A nanobody against an ABM domain protein

The target is an ABM domain-containing protein from Chloroflexota.

Target sequence: MPQINVLFRVKVKAGREDEFYKLAGEMGRSTRAEDEGCITFTYHRHTRDPNDFFLYEQWRDREALQAHLDRLKEVYGPVSEGDFLPASLMDFWDDVQVDMYNVVD

Starting nanobody, numbered sequentially like the target: QVQLVESGGGSVQAGGSLRLSCAASGRTYEILVRAWFRQAPGKERENVAVIFLFTGSKYYAESVKGRFTISRDNAKNTVYLQMNSLKPEDTAVYYCAANVGATWRGRGPPPFRYWGQGTQVTVSS

Predicted complex (target, then binder):
Amino acid sequence: MPQINVLFRVKVKAGREDEFYKLAGEMGRSTRAEDEGCITFTYHRHTRDPNDFFLYEQWRDREALQAHLDRLKEVYGPVSEGDFLPASLMDFWDDVQVDMYNVVD
Amino acid sequence: QVQLVESGGGSVQAGGSLRLSCAASGRTYEILVRAWFRQAPGKERENVAVIFLFTGSKYYAESVKGRFTISRDNAKNTVYLQMNSLKPEDTAVYYCAANVGATWRGRGPPPFRYWGQGTQVTVSS
């Protein structure tokens, strides 16, 4: 199965920006250390707009990404109907965009 | 690049059941979300159900909650819509759809990139 490369963009709710900044760093370190098949997982915050973040993530295959998402449910709790990530994470965001990319080498 | 083919449509009496299938082929590894839509004569196309492939999370329109179930078979790249307790107002052309990207908060769902040809469902009283 091919490598999975994802751009995950979020707009954080007003007043939650610094809280999410800290969480995003912790999540990045945990993911890189603990999730087998993680190639890249790094949040970035926009230089001007403190509510604007993106995560670039790369996974060896779909199974690695699936295992990561399963661990997120263990760590951050259940996924609500109509959402695709745990409610405790989704609650930080006013906007979520997800897309996939191929590597250009 | 992704092709979607629906099957399982037909005619049924009110109270009956049908199961729709949507097989995907091509570059399916890029697909994050699969969905069912329907369009009745003279009406706008409406979302019926959504499944997010990585989490298994589901969404249903209020008009079908408790009666319809979306499910998937990843090995076959196929999603299903089990439609129970059918009513005449469920009569429509049903379309499956797929998208490579998704936006769920603040911007509404993005337009779906891939669509099947549709399958007619007719529910008679």
């Amino acid at each position: 199965m091919p490598q999975i490369n994802v751009l995950f963009r979020v707009k954080v709710k007003a007043g939650r920006e610094d809280e999410f900044y800290k969480l995003a760093g912790e999540m990045g370190r945990s993911t890189r250390a603990e999730d087998e098949g993680c190639i890249t997982f790094t949040y970035h915050r926009h230089t001007r707009d403190p509510n604007d973040f993106f995560l670039y993530e790369q996974w060896r295959d779909r199974e690695a990404l699936q295992a990561h998402l399963d661990r997120l449910k263990e760590v951050y709790g259940p996924v609500s109907e109509g959402d695709f990530l745990p409610a405790s994470l989704m609650d930080f965001w006013d906007d979520v965009q997800v897309d996939m990319y191929n590597v250009v080498d | 690049q992704v092709q979607l083919v629906e099957s399982g449509g037909g005619s049924v009496q009110a109270g009956g059941s049908l199961r729709l299938s949507c097989a995907a082929s091509g570059r399916t590894y890029e697909i994050l979300v699969r969905a069912w839509f329907r369009q009745a004569p003279g009406k706008e196309r409406e979302n019926v159900a959504v499944i997010f492939l990585f989490t298994g999370s589901k969404y249903y329109a209020e008009s079908v909650k408790g009666r319809f179930t979306i499910s998937r078979d990843n090995a076959k790249n196929t999603v299903y819509l089990q439609m129970n307790s059918l009513k005449p107002e469920d009569t429509a052309v049903y379309y499956c759809a797929a998208n490579v990207g998704a936006t769920w908060r603040g911007r509404g769902p993005p337009p779906f990139r891939y669509w099947g040809q549709g399958t007619q469902v007719t529910v008679s009283s």

All structures and binding outcomes here come from prediction, and none has been measured.

The first design puts glutamine in place of Phe54 in the binder's CDR2 and valine in place of Gly101 in CDR3. Phe54 rests against the target's Arg62, Leu65, Leu69 and Met100, with a backbone hydrogen bond to Gln66, while Gly101 only grazes Val98 and Asp99. Against the parent, the best design so far, the predicted advantage lies with the parent. The variant has no reliable binding mode. A polar amide may suit this largely hydrophobic patch poorly, or valine may crowd the loop.

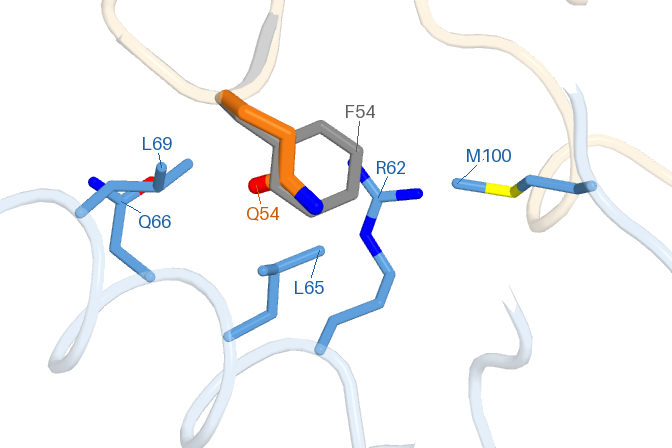
Glutamine in place of Phe54, overlaid on the parent's pose near target Arg62, Leu65, Gln66, Leu69 and Met100, with the old side chain gray, the new one orange and target residues blue. The close-ups each come from a single predicted structure, whose polar contacts are dashed; some don't hold up in repeat predictions, and the text doesn't count them.

The next design has methionine in place of Tyr29 in CDR1 and asparagine in place of Arg107 in CDR3. Tyr29 touches the target's Pro2 and makes a backbone hydrogen bond to Arg62; Arg107 lies against Asp95 and Gln97. Together the mutations compromise predicted affinity. The nanobody cannot be placed with confidence, and the cost could come from losing either the ring or the positive charge beside an aspartate.

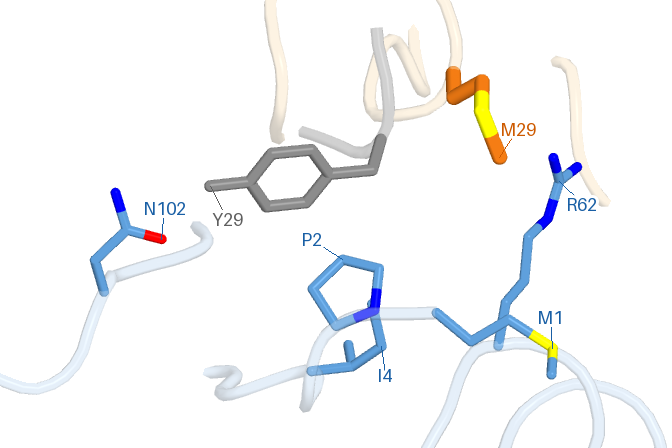
Methionine in place of Tyr29, with target Met1, Pro2, Ile4, Arg62 and Asn102.

Leucine in place of Phe52 alters a CDR2 residue that lies on Gly82 and Phe84 of a target loop. Following this mutation, the modelled complex is less stable. Its geometry is uncertain, but a flat ring probably covers this loop better than a smaller, branched side chain.

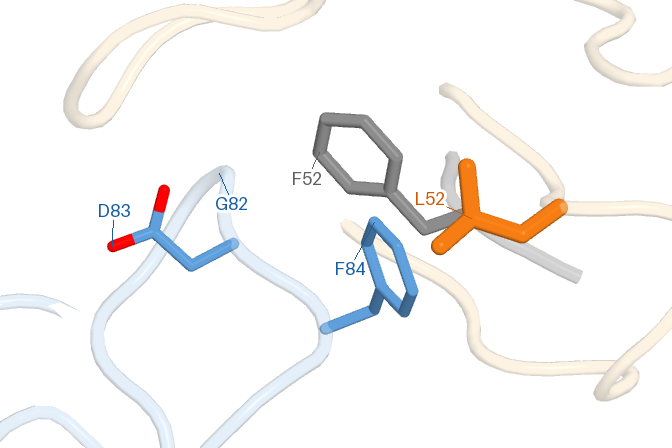
Leucine in place of Phe52, with target Gly82, Asp83 and Phe84.

Methionine in place of Tyr59 changes a CDR2 residue that just brushes the target's Gly82. In predicted binding, variant and parent are roughly tied, and the parent is retained. Methionine settles against Gly82, while the binder's Phe54 loses contact with Met100. This peripheral position seems not to require a ring.

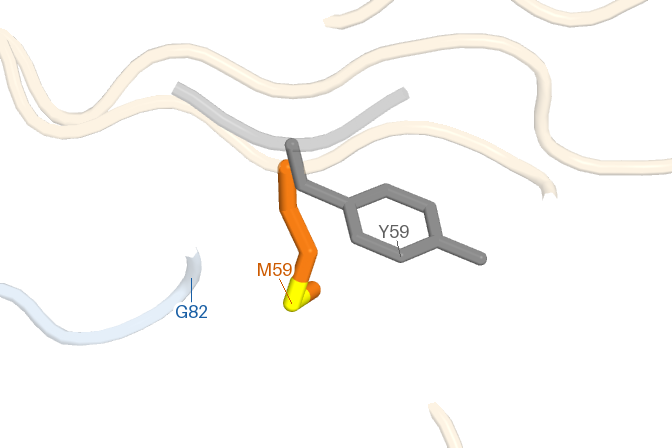
Methionine in place of Tyr59, with target Gly82.

Serine in place of Ala102 adds a hydroxyl where CDR3 pairs, backbone to backbone, with Val98 on a target strand. The mutation lowers predicted affinity. No dependable pose emerges. Serine can make the same backbone bond, so the likelier problem is a polar group next to the nonpolar valine.

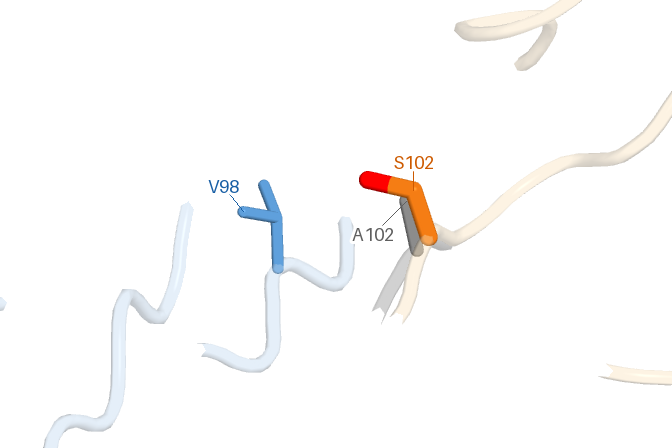
Serine in place of Ala102, with target Val98.

Aspartate in place of Leu32 changes a CDR1 side chain that sits on the target's Val98 and Met100. The resulting complex is predicted to be less stable. Its arrangement is unresolved, though a carboxylate here would presumably give up water without finding a polar partner.

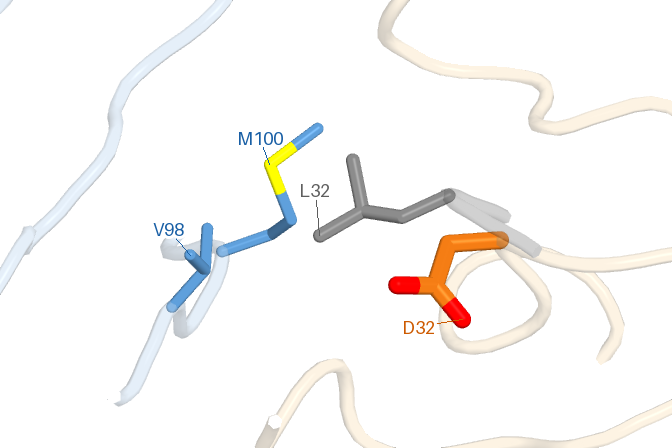
Aspartate in place of Leu32, with target Val98 and Met100.

Leucine in place of Gly106 adds a side chain where the CDR3 backbone hydrogen-bonds to that of the target's Asp94. The computed advantage goes to the parent. The variant finds no convincing pose. Leucine may be too bulky or too nonpolar for this acidic end of the strand, or may restrict the loop's shape.

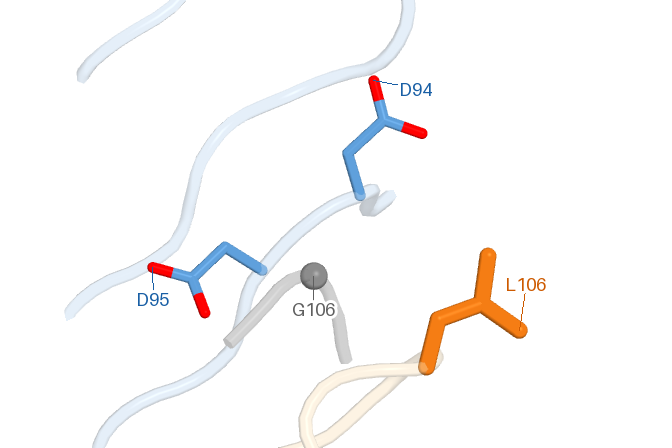
Leucine in place of Gly106, overlaid on the parent's pose near target Asp94 and Asp95.

Threonine in place of Tyr29 revisits the binder residue that meets the target's Pro2 and Arg62. The mutation weakens predicted binding. The pose is again uncertain. Both this design and the one carrying methionine lack the ring, which suggests that it helps seat the starting nanobody.

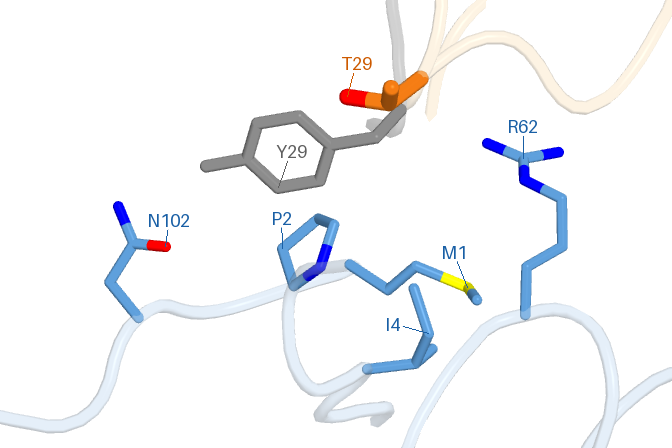
Threonine in place of Tyr29, with target Met1, Pro2, Ile4, Arg62 and Asn102.

Glutamine in place of Ser57 lengthens a CDR2 side chain that hydrogen-bonds to the target backbone at Ser80 and Asp83. After this mutation, the modelled complex is less stable. The new contacts cannot be read reliably, but glutamine probably overshoots a gap that serine spans comfortably.

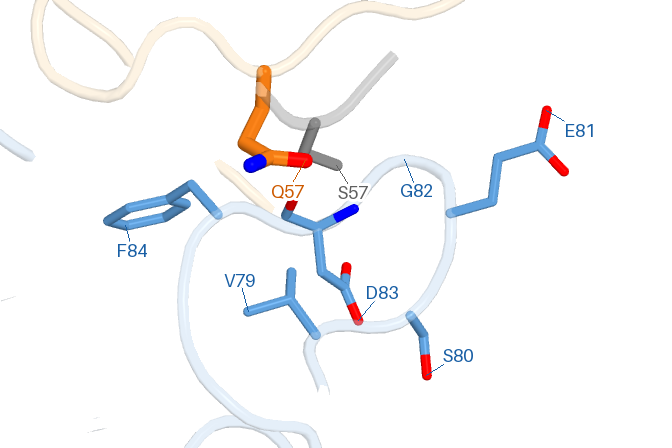
Glutamine in place of Ser57, with target residues Val79 through Phe84.

Isoleucine in place of Ala102 returns to the CDR3 position whose backbone pairs with the target's Val98. The predicted advantage goes to the variant, which becomes the parent. Isoleucine keeps the backbone bond and packs against both Phe84 and Val98, apparently filling a hydrophobic space between the target's loop and strand. That reading also fits the result with serine. Elsewhere, binder Thr55 gains a backbone hydrogen bond to Lys73, Tyr59 meets Gly82, and framework Lys65 forms a salt bridge with Glu81. Binder Phe54 loses Met100, and Arg105 loses its Asp83 salt bridge and Met90 contact.

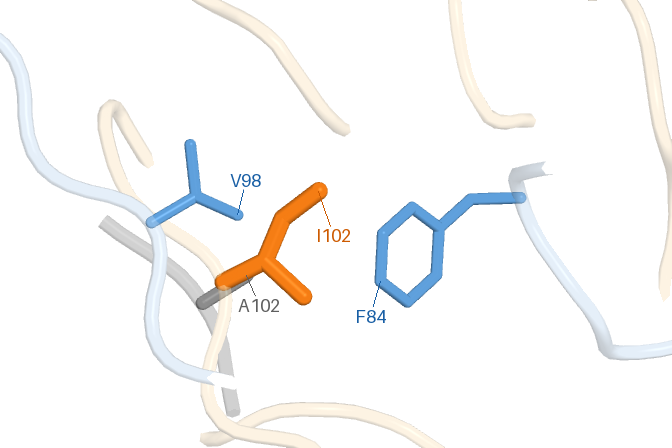
Isoleucine in place of Ala102, with target Phe84 and Val98.

Lysine in place of Ile102 brings a charge to the position that now touches the target's Phe84 and Val98. The mutation severely compromises predicted affinity. No trustworthy pose remains. Since both serine and lysine fare poorly, the site appears to need a nonpolar side chain, and length alone is not enough.

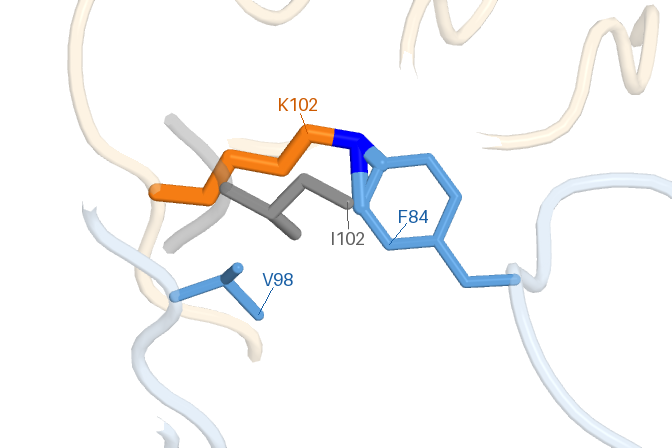
Lysine in place of Ile102, with target Phe84 and Val98.

Another design puts tyrosine in place of both Phe52 and Thr55 in CDR2. In the parent, Phe52 contacts the target's Asp83 and Phe84, while Thr55 touches Val79 and makes its backbone bond to Lys73. The complex is predicted to be much more stable, and both mutations are carried forward. Tyr52 stays on Phe84, and Tyr55 reaches Leu69, Phe84 and Leu85, plausibly covering hydrophobic surface too broad for threonine. Binder Phe54 gains Ile4 and Met100, and Ser57 gains Phe84. In CDR1, Tyr29 loses Pro2, and both Tyr29 and Ile31 lose backbone bonds to Arg62. This comparison cannot divide the credit between the tyrosines.

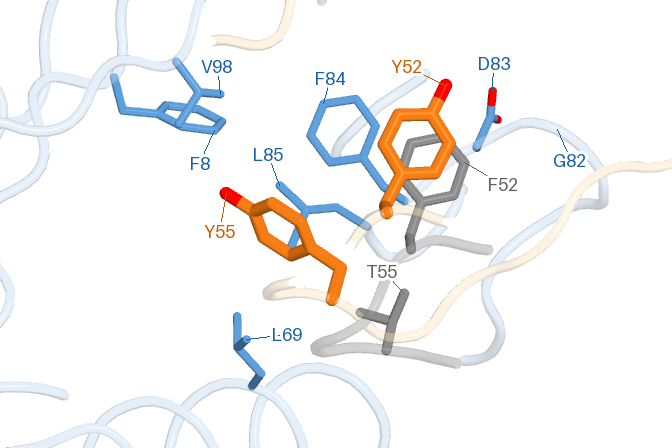
Tyrosines in place of Thr55 and Phe52, with target Phe8, Leu69, Gly82 through Leu85, and Val98.

Histidine in place of Tyr52 and alanine in place of Ser57 change two binder residues that lean on the target's Phe84. The parent holds a large predicted advantage. Alanine still touches Phe84, but histidine makes no lasting contact, and binder Phe54 loses Met100. The smaller, more polar ring is a plausible cause, although losing the serine hydroxyl may also matter.

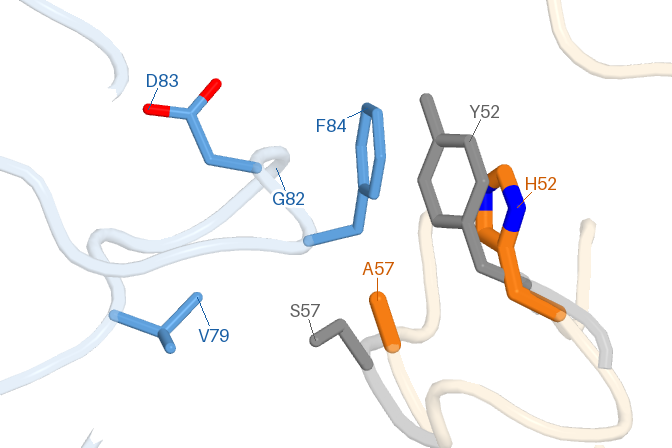
Alanine in place of Ser57 and histidine in place of Tyr52, with target Val79, Gly82, Asp83 and Phe84.

Phenylalanine in place of Tyr52 removes only the hydroxyl from the ring that contacts the target's Phe84. The mutation reduces predicted affinity. Phenylalanine still meets Phe84, while binder Tyr55 gains a backbone bond to Lys73 and Phe54 loses Ile4. Tyr52 therefore contributes in its own right, though the contacts do not explain why its hydroxyl helps.

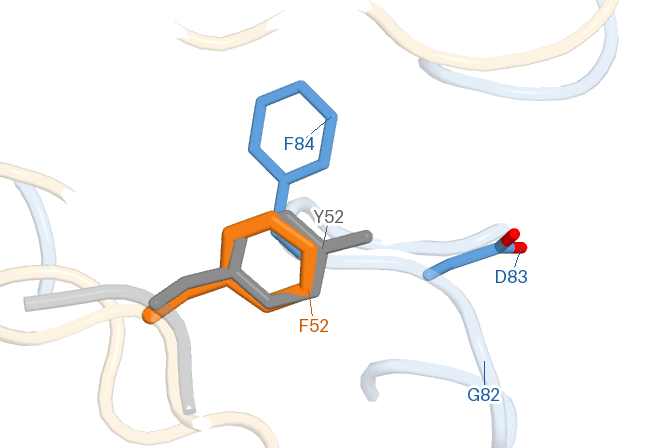
Phenylalanine in place of Tyr52, with target Gly82, Asp83 and Phe84.

Methionine in place of Phe54 replaces a ring that now lies against the target's Ile4, Arg62, Leu65 and Met100. Following this mutation, the modelled complex is more stable, and the variant becomes the parent. Methionine keeps Leu65 and Met100, contacts Val6 instead of Ile4, and makes a backbone hydrogen bond to Arg62. Its flexible chain probably fits between helix and strands better than a rigid ring, while staying hydrophobic, unlike the glutamine tried earlier.

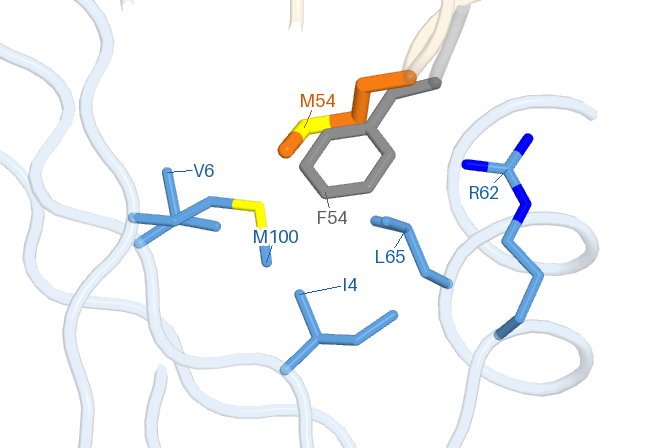
Methionine in place of Phe54, with target Ile4, Val6, Arg62, Leu65 and Met100.

Methionine in place of Trp104 alters a CDR3 residue that packs against the target's Phe84, Met90, Trp93 and Val96, hydrogen-bonds to Asp83, and pairs with the Val96 backbone. The computed advantage stays with the parent. Methionine preserves only the Phe84 contact and the backbone pairing. Binder Gly106 gains a backbone bond to Asp94 and Arg107 a salt bridge with Asp91, but these apparently cannot replace the indole's broad surface and hydrogen bond.

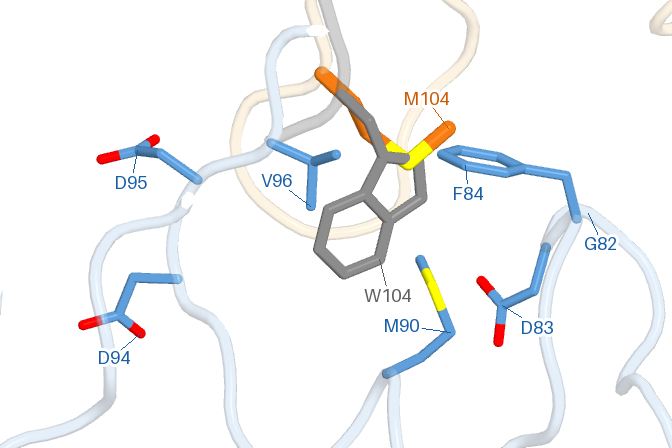
Methionine in place of Trp104, with target Gly82, Asp83, Phe84, Met90, Asp94, Asp95 and Val96.

A further design combines phenylalanine in place of Tyr52, which rests on the target's Phe84, with asparagine in place of Gly106, now only glancing off Asp94. The pair compromises predicted affinity. Phenylalanine keeps the Phe84 contact, and asparagine pairs with the Asp94 backbone. Phenylalanine was already unfavorable alone, so it may account for the loss, and asparagine's own effect is unknown.

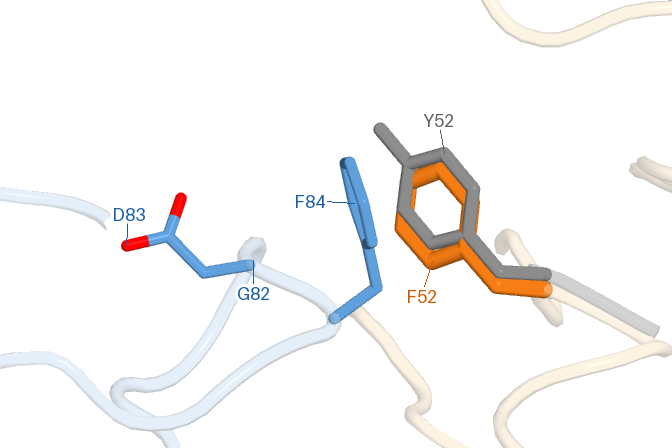
Phenylalanine in place of Tyr52, with target Gly82, Asp83 and Phe84.

The best design overall carries tyrosine in place of Phe52 and Thr55, methionine in place of Phe54, and isoleucine in place of Ala102. It is predicted to bind far better than the starting nanobody, with moderate confidence in the modelled interface.

Final sequence: QVQLVESGGGSVQAGGSLRLSCAASGRTYEILVRAWFRQAPGKERENVAVIYLMYGSKYYAESVKGRFTISRDNAKNTVYLQMNSLKPEDTAVYYCAANVGITWRGRGPPPFRYWGQGTQVTVSS

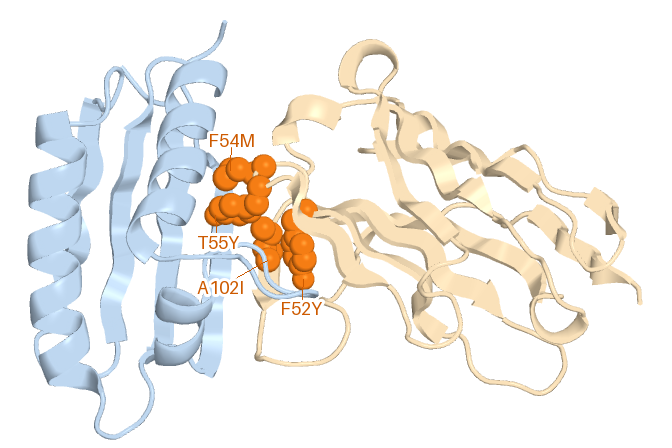
The whole final complex, with the target pale blue, the binder pale orange and side chains that differ from the start as orange spheres.

The predictions favor a binder that surrounds the target's Phe84 and pairs its CDR3 backbone with the strand at Val96 and Val98. In CDR3, they favor a hydrophobic side chain such as isoleucine at 102, and tryptophan at 104 for both packing and a hydrogen bond to target Asp83. In CDR2, they favor tyrosine at 52, flexible, nonpolar methionine at 54, and a short serine at 57 against the target loop. Tyrosine at 55 covers target Leu69 and Leu85, although it was never introduced alone. In CDR1, Leu32 supplies nonpolar contact with target Val98 and Met100.

At the margins, binder position 59 tolerates methionine, and binder Lys65 and Arg105 form salt bridges with target Glu81 and Asp95. Binder Arg72 lies near target Arg62, an untested possible repulsion. The predictions argue against polar or charged side chains at binder position 102, aspartate at 32, smaller replacements at 52 and 104, glutamine at 57 and leucine at 106. They also disfavor threonine at 29 in the starting pose, though Tyr29 later loses its contacts.